# Fitting a nanobody to a putative bacterial repressor

The starting design is a 114-residue nanobody that lies across a largely helical surface of its target, a putative bacterial repressor.

Target: MAKKTRHKGDEAGRPAKTLHVDAEHKAAVGRRLRRIEGQVRGIEQMIEEDRYCVDILTQIAAVHSGLRAVAKETLRHHLRHCVRDAMANDPGSLERTIEELLEVYHRVR

Starting design: QVQLVETGGGLVQPGGSLRLSCTASGFISNIDYMTWYRQAPGKQRELVAVILIVVDLINYTDSVRGRFTISRDNTKNMVYLQMNSLKPEDTAVYYCNVNSNDSWGQGTQVTVSS

A model of the two together, with the target as the first chain:
């Protein structure tokens, strides 16, 4: 009787960078994204109502600020794990790992 | 084009403390992270501590965790390494770096003598 012959879940597969759930992080980012969704719908309604462009642009700026906060928190969460793993298992890779992720972050901001 | 100057090293007895400083000068537009390394005679330079300023994250190599503290001056250009409970195996030349800059400073010698 061989349990190992079953391969459910291998593909994507390494669920990840981590199987370990960070539910608190996911919940916080999710709440912020749901708020941003509502703000985007509000902008659509303002356009349908022919609202003043300055009011529309102000709401667009608020959405952009919210997305920037999500990007920062996503990076912070990921770097916490990458830095911990590199310091424990492969310290020689730490600077490269940090630089690669920061390069992406600077392009997104 | 960043110049790094490490200071604060010296001779100290086991159990003692030292505070190292790193001053970065030259063109400094954005400091994303800073690191401390050390190199003992005959050994490779090893990572000691990192502070990722952009995301407020700090970490240490296991051999110094709980004894060393990396911090920086909010007015910028300076990073510190507070070293407590020093041991003979902490004896090394200590170096800082900023954003993986290619040029190293002279370092500062820390000697822990029993």
């Amino acid at each position: 009787m061989a349990k190992k012959t079953r391969h459910k879940g291998d593909e994507a597969g390494r669920p990840a960078k981590t199987l370990h759930v960070d539910a608190e992080h996911k919940a916080a980012v999710g709440r912020r994204l749901r708020r941003i969704e509502g703000q985007v719908r509000g902008i659509e309604q303002m356009i349908e109502e022919d609202r003043y462009c300055v009011d529309i642009l102000t709401q667009i700026a608020a959405v952009h600020s919210g997305l920037r906060a999500v990007a920062k928190e996503t990076l912070r969460h990921h770097l916490r794990h990458c830095v911990r793993d590199a310091m424990a298992n492969d310290p020689g890779s730490l600077e490269r790992t940090i630089e690669e992720l920061l390069e992406v972050y600077h392009r997104v901001r | 084009q960043v110049q790094l100057v490490e200071t604060g090293g010296g001779l100290v007895q086991p159990g003692g403390s030292l505070r190292l400083s790193c001053t970065a000068s030259g063109f400094i537009s954005n400091i994303d992270y800073m690191t401390w390394y050390r190199q003992a005679p005959g050994k490779q330079r090893e990572l000691v501590a990192v502070i990722l300023i952009v995301v407020d994250l700090i970490n240490y190599t296991d051999s110094v965790r709980g004894r060393f503290t990396i911090s920086r001056d909010n007015t910028k250009n300076m990073v510190y390494l507070q070293m407590n409970s020093l041991k003979p195996e902490d004896t090394a030349v200590y170096y800082c770096n900023v954003n993986s800059n290619d040029s190293w400073g002279q370092g500062t010698q820390v000697t822990v003598s029993s």

Residues are numbered sequentially along each chain, not by an antibody scheme. The binder's CDR1 loop meets target I98, E99, L102 and H106, while CDR2 follows the stretch from target L75 to M87. Framework L47 rests against target M87 and L94, and framework Y37 and CDR3 residue S100 hydrogen-bond to target E95.

All structures and effects on binding here are computational predictions, not measurements. Each variant is built on the running best, initially the starting design, and only improvements are carried forward.

## 1. L52D, L57F, N59S

Problem: In CDR2, L52 contacts target L79 and I98, L57 meets target L79 and R80, and N59 meets target V83 and M87. What happens when all three change?

Solution: Predicted affinity is lower, and the binder cannot be placed reliably. Burying aspartate among hydrophobic side chains is a plausible cost, though the substitutions are not separated.

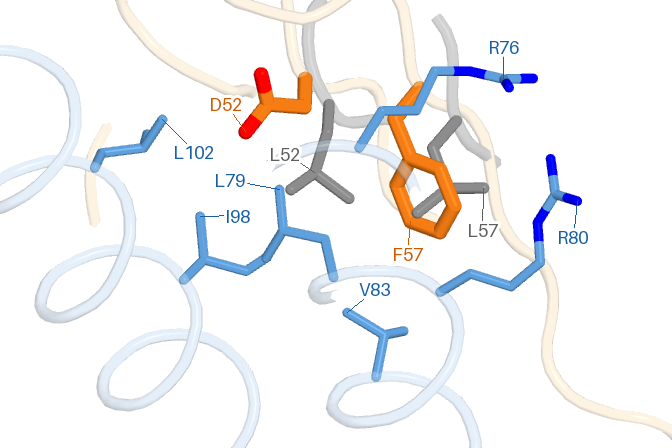
L57F and L52D near target L79, R80 and I98, with old side chains gray, new ones orange and target residues blue. Only one of the repeated predictions is pictured each time, with dashes for its possible hydrogen bonds; the text goes by what most predictions agree on, which may be fewer bonds.

## 2. Y33A, L52K, L57E

Problem: CDR1's Y33 lies against target I98, E99 and L102 and hydrogen-bonds to E99, while both leucines touch target L79. How do alanine and two charged residues compare?

Solution: The combination is predicted to be strongly deleterious. No dependable pose emerges, but losing a ring and bringing charges to a nonpolar patch probably both contribute.

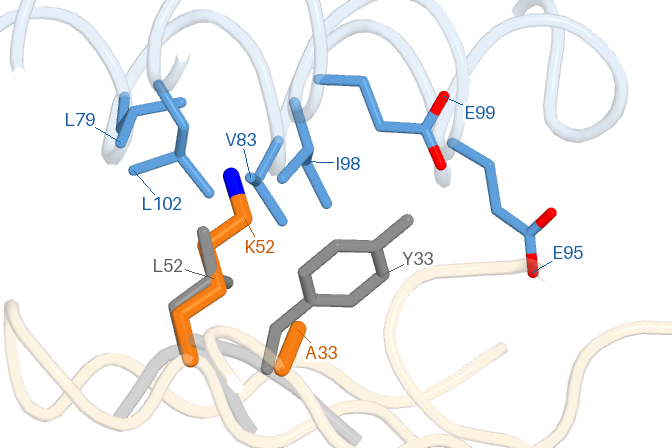
Y33A and L52K overlaid on the earlier pose, near target L79, I98 and E99.

## 3. Y33S, N59W, S100N

Problem: Binder Y33 hydrogen-bonds to target E99, S100 bonds to target E95 and E99, and N59 adjoins target V83 and M87. What does replacing them do?

Solution: Predicted affinity is lower, with the binding geometry unresolved. Serine may leave a gap, or tryptophan may crowd the helix.

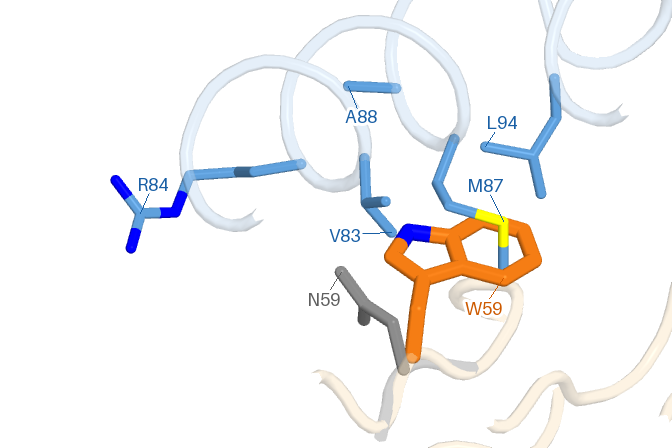
N59W overlaid on the earlier pose, near target V83 and M87.

## 4. D32T, Y33W, V55E

Problem: CDR1's D32 touches target L102 and hydrogen-bonds to H106, and Y33 covers target I98, E99 and L102. CDR2's V55 meets target L75 and R76. How does this trio of substitutions fare?

Solution: It is predicted to be neutral and is not kept. The binder shifts: W33 spreads onto target E95 but lacks the E99 hydrogen bond, and T32 loses target H106. E55 forms a salt bridge with target K72 and a hydrogen bond to Y105, while backbone bonds to target R76 disappear. Gains and losses seem to cancel.

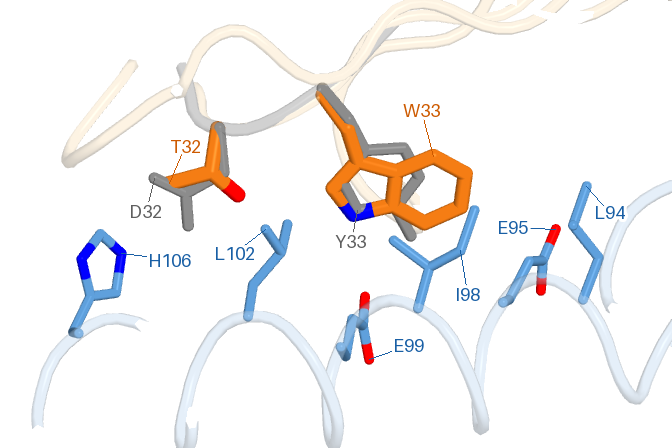
Y33W and D32T near target E99, L102 and H106, with the old binder overlaid on the new pose.

## 5. Y33T

Problem: Can threonine stand in for binder Y33 against target I98, E99 and L102?

Solution: This substitution is predicted to be deleterious and leaves the pose uncertain. Threonine keeps a hydroxyl but presumably lacks the reach and broad surface of an aromatic ring.

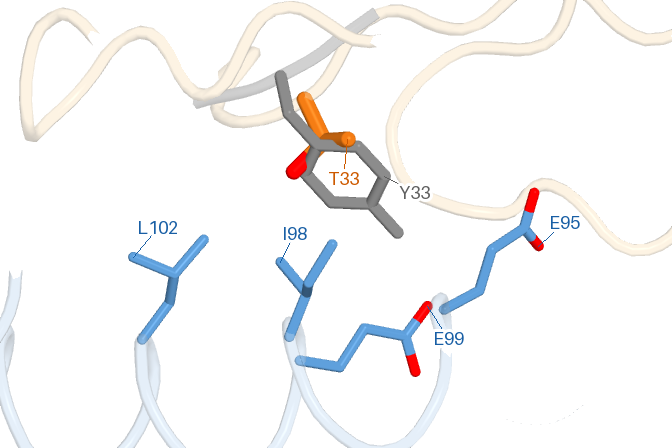
Y33T beside target I98, E99 and L102.

## 6. D32G, V54I, V55A

Problem: Binder D32 hydrogen-bonds to target H106, V54 in CDR2 grazes target K72 and L102, and V55 leans on target L75 and R76. What follows from resizing them?

Solution: The variant has lower predicted affinity and no trustworthy placement. Glycine and alanine may give up more contact than isoleucine adds.

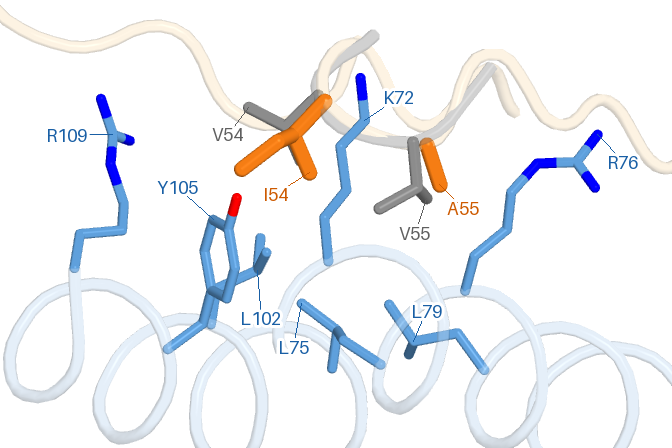
V55A and V54I overlaid on the earlier pose, near target K72, L75 and R76.

## 7. T35L, L52I, D56S

Problem: CDR1's T35 hardly reaches target E95, L52 contacts target L79 and I98, and CDR2's D56 has a backbone hydrogen bond with target R76. What do these substitutions bring?

Solution: Predicted affinity is higher, and this becomes the running best. L35 now rests against target E95, I52 keeps the leucine's partners, and S56 only brushes target K72 and R76. A closer nonpolar fit may outweigh the lost bond, but no single substitution can be credited.

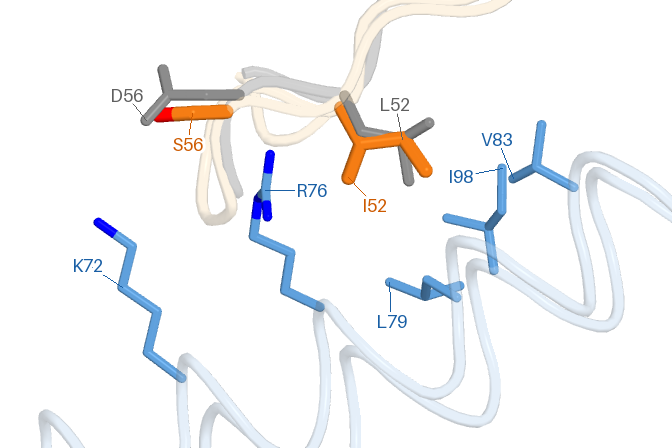
L52I and D56S near target K72, R76, L79 and I98.

## 8. L35T, L57F, I58T

Problem: Binder L35 touches target E95 and L57 touches target L79 and R80, while CDR2's I58 has no consistent partner. What if two threonines and a phenylalanine take over?

Solution: The set is predicted to be deleterious. F57 additionally reaches target V83 and contacts appear elsewhere, but T35 largely withdraws from target E95. That loss may matter, although the contacts do not clearly explain the result.

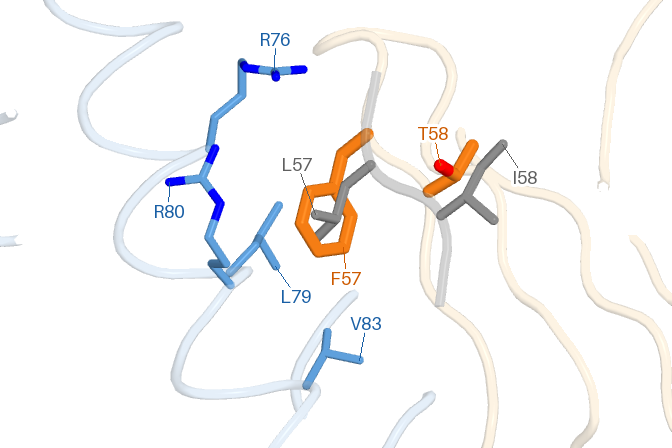
L57F and I58T near target L79, R80 and V83.

## 9. V55D

Problem: Binder V55 sits against target L75 and R76, with a backbone hydrogen bond to the arginine. Does an acid suit this spot?

Solution: Predicted affinity is lower, and no reliable pose is found. Aspartate probably sacrifices nonpolar contact with target L75. The longer glutamate reaches target K72 in variant 4, but with other substitutions and a shifted pose.

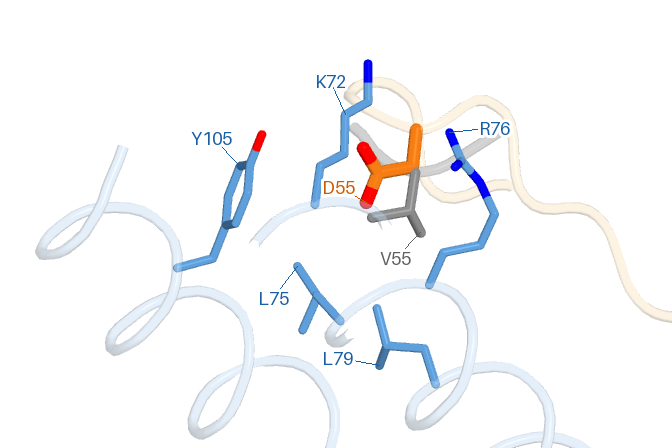
V55D among target K72, L75 and R76.

## 10. V50I

Problem: CDR2's V50 skims target V83, M87, L94 and I98. What does an extra carbon do?

Solution: It is predicted to be neutral, so valine stays. I50 touches the same residues just as lightly, and binder L47 loses target L94. The added bulk apparently makes the fit no tighter.

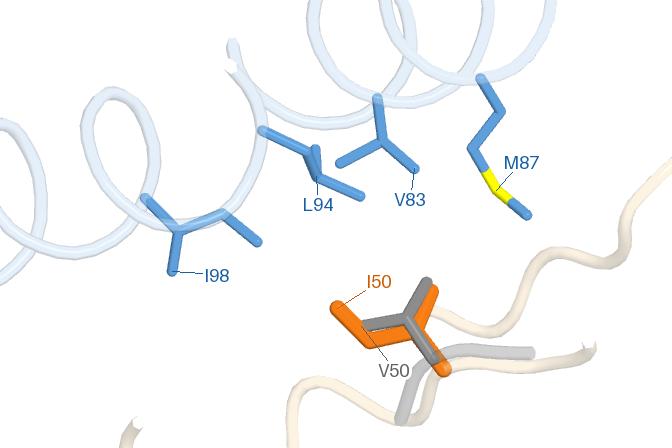
V50I facing target V83, M87, L94 and I98.

## 11. L57G

Problem: Binder L57 lies along target L79 and R80. What is the effect of removing its side chain?

Solution: Removal is predicted to be deleterious, with no clear docking position. Lost hydrophobic contact and a more flexible loop are both plausible causes.

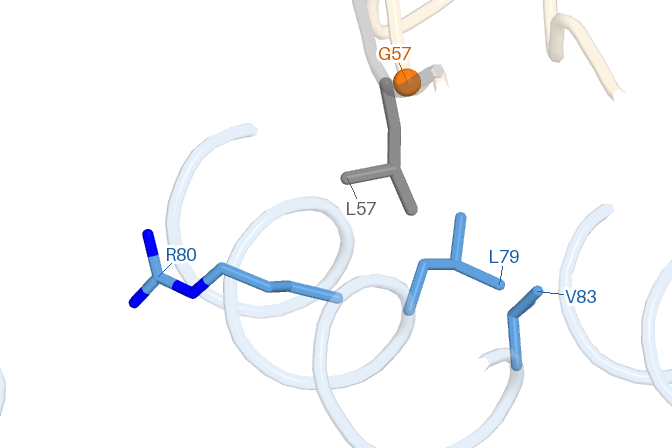
L57G beside target L79, R80 and V83.

## 12. Y33W, L57N, N97Y

Problem: Binder Y33 covers target I98, E99 and L102, L57 meets target L79 and R80, and CDR3's N97 just reaches target E95. How do larger aromatics and an amide fare?

Solution: Predicted affinity is far lower, and the new contacts cannot be assigned. Since W33 is tolerated in variant 4, suspicion falls on polar N57, bulky Y97 or the combination.

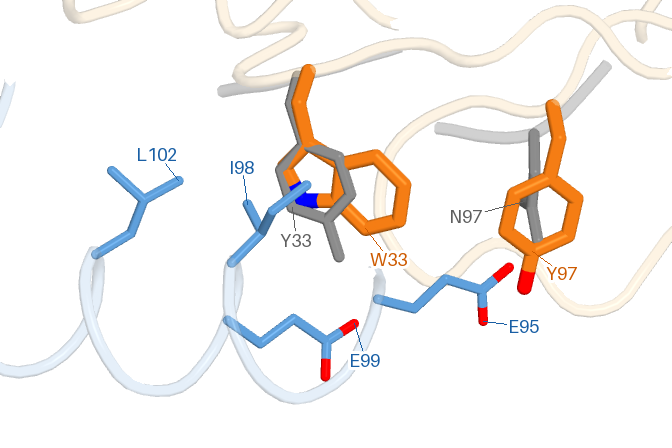
Y33W and N97Y near target E95, I98 and E99.

## 13. N97R

Problem: Binder N97 makes only glancing contact with target E95. What changes with arginine?

Solution: Predicted affinity is far higher, giving a new running best. R97 lies against target E95 and forms a salt bridge, suggesting that length and positive charge suit this site. Binder Y37, V50 and T61 gain contact with target P91, V83 and M87, respectively, although L47 loses target L94 and V55 loses its backbone bond to target R76.

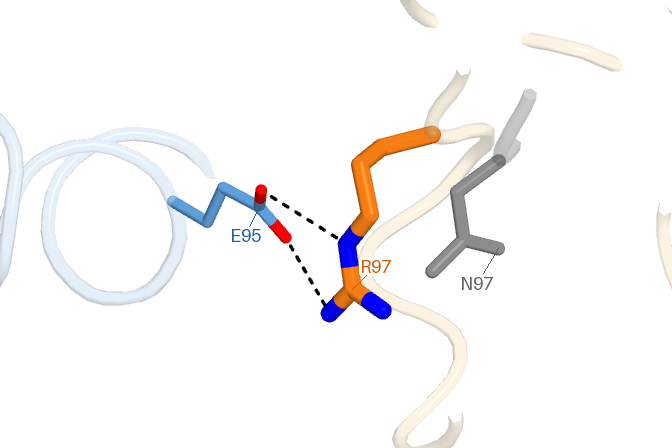
N97R beside target E95.

## 14. V54P, N99Y, S100Y

Problem: Binder V54 now contacts target L102 and Y105. In CDR3, N99 grazes target E99, while S100 touches it and hydrogen-bonds to target E95. What do proline and two tyrosines do?

Solution: Together they are predicted to be beneficial, and all join the running best. P54 extends its contacts to target H106. Y100 lies against target E95 and R96, with a hydrogen bond to R96 and a backbone bond to E99, while Y99 stays peripheral. Target L102 trades binder Y33 for I52. A stiffer CDR2 and broader CDR3 contact may both help.

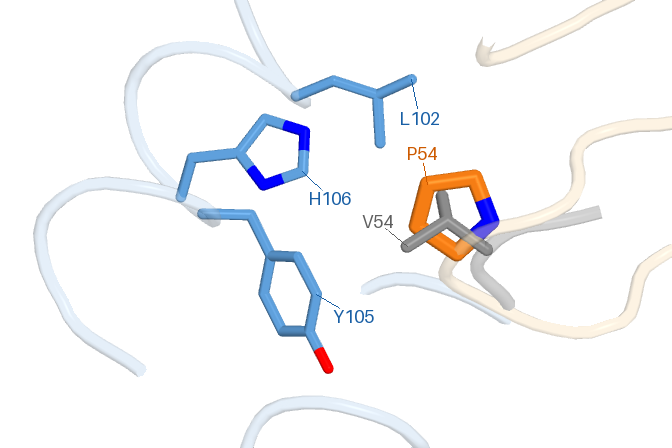
V54P near target L102, Y105 and H106.

## 15. S56D

Problem: Binder S56 now hydrogen-bonds to target K72. What does restoring aspartate do?

Solution: Predicted affinity is essentially unchanged, and serine stays. D56 forms a salt bridge with target K72, and binder L47 gains target A86. The cost of stripping water from the charges may offset their attraction.

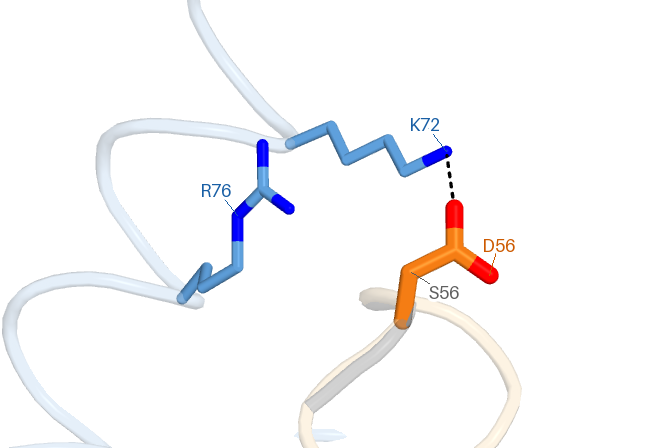
S56D near target K72 and R76.

## 16. I52L, P54G, D102E

Problem: Binder I52 contacts target L79, I98 and L102, and P54 meets target L102, Y105 and H106. CDR3's D102 brushes target R96. How do their replacements compare?

Solution: The variant is predicted to be deleterious. L52 loses target L102, G54 only skims target K72 and Y105, and binder E102 finds no lasting partner. Thinner packing around target L102 is a likely cause.

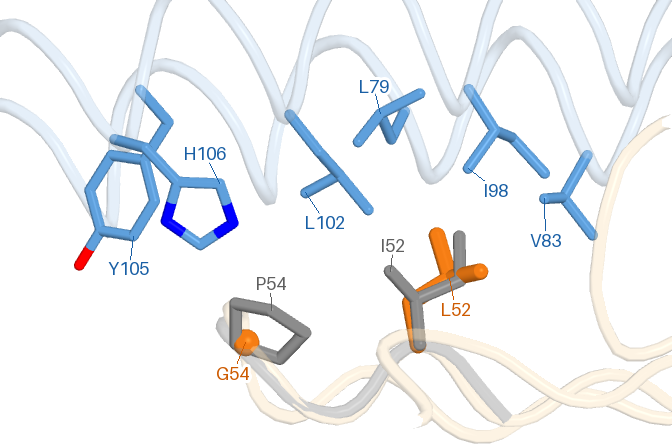
I52L and P54G near target I98, L102, Y105 and H106.

## The resulting design

The overall best is variant 14, which carries T35L, L52I, V54P, D56S, N97R, N99Y and S100Y. Its predicted affinity is far higher than the starting design's, and its interface is modelled with confidence.

Final sequence: QVQLVETGGGLVQPGGSLRLSCTASGFISNIDYMLWYRQAPGKQRELVAVIIIPVSLINYTDSVRGRFTISRDNTKNMVYLQMNSLKPEDTAVYYCRVYYNDSWGQGTQVTVSS

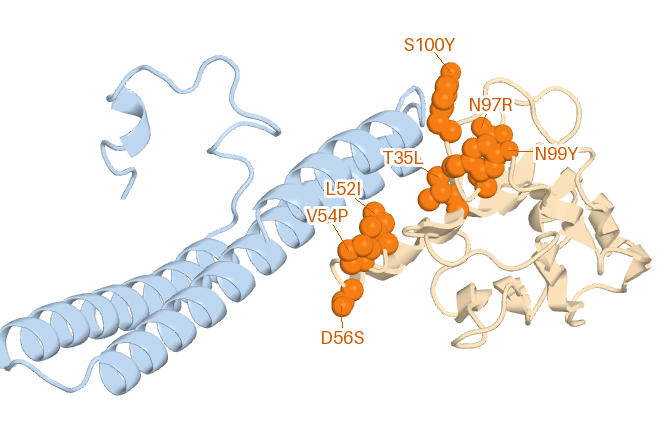
The whole final complex, with the target pale blue, the binder pale orange and side chains that differ from the start as orange spheres.

## What this target wants from a binder

The predictions most clearly favor a long, positive side chain at binder position 97, paired with target E95. Binder L35, Y37 and Y100 surround the same glutamate, although L35 and Y100 are supported only as parts of combinations.

Across target L75, L79, I98 and L102, they favor nonpolar coverage: an aromatic at binder position 33 and aliphatic side chains at 52, 55 and 57. Proline at binder position 54 appears to suit target L102, Y105 and H106.

They disfavor shrinking binder Y33 or L57 and placing aspartate at 55. Charges at 52 also look unfavorable, though they occur only alongside other substitutions. A new salt bridge is no guarantee, since the variants that form one with target K72 leave predicted affinity about where it stands.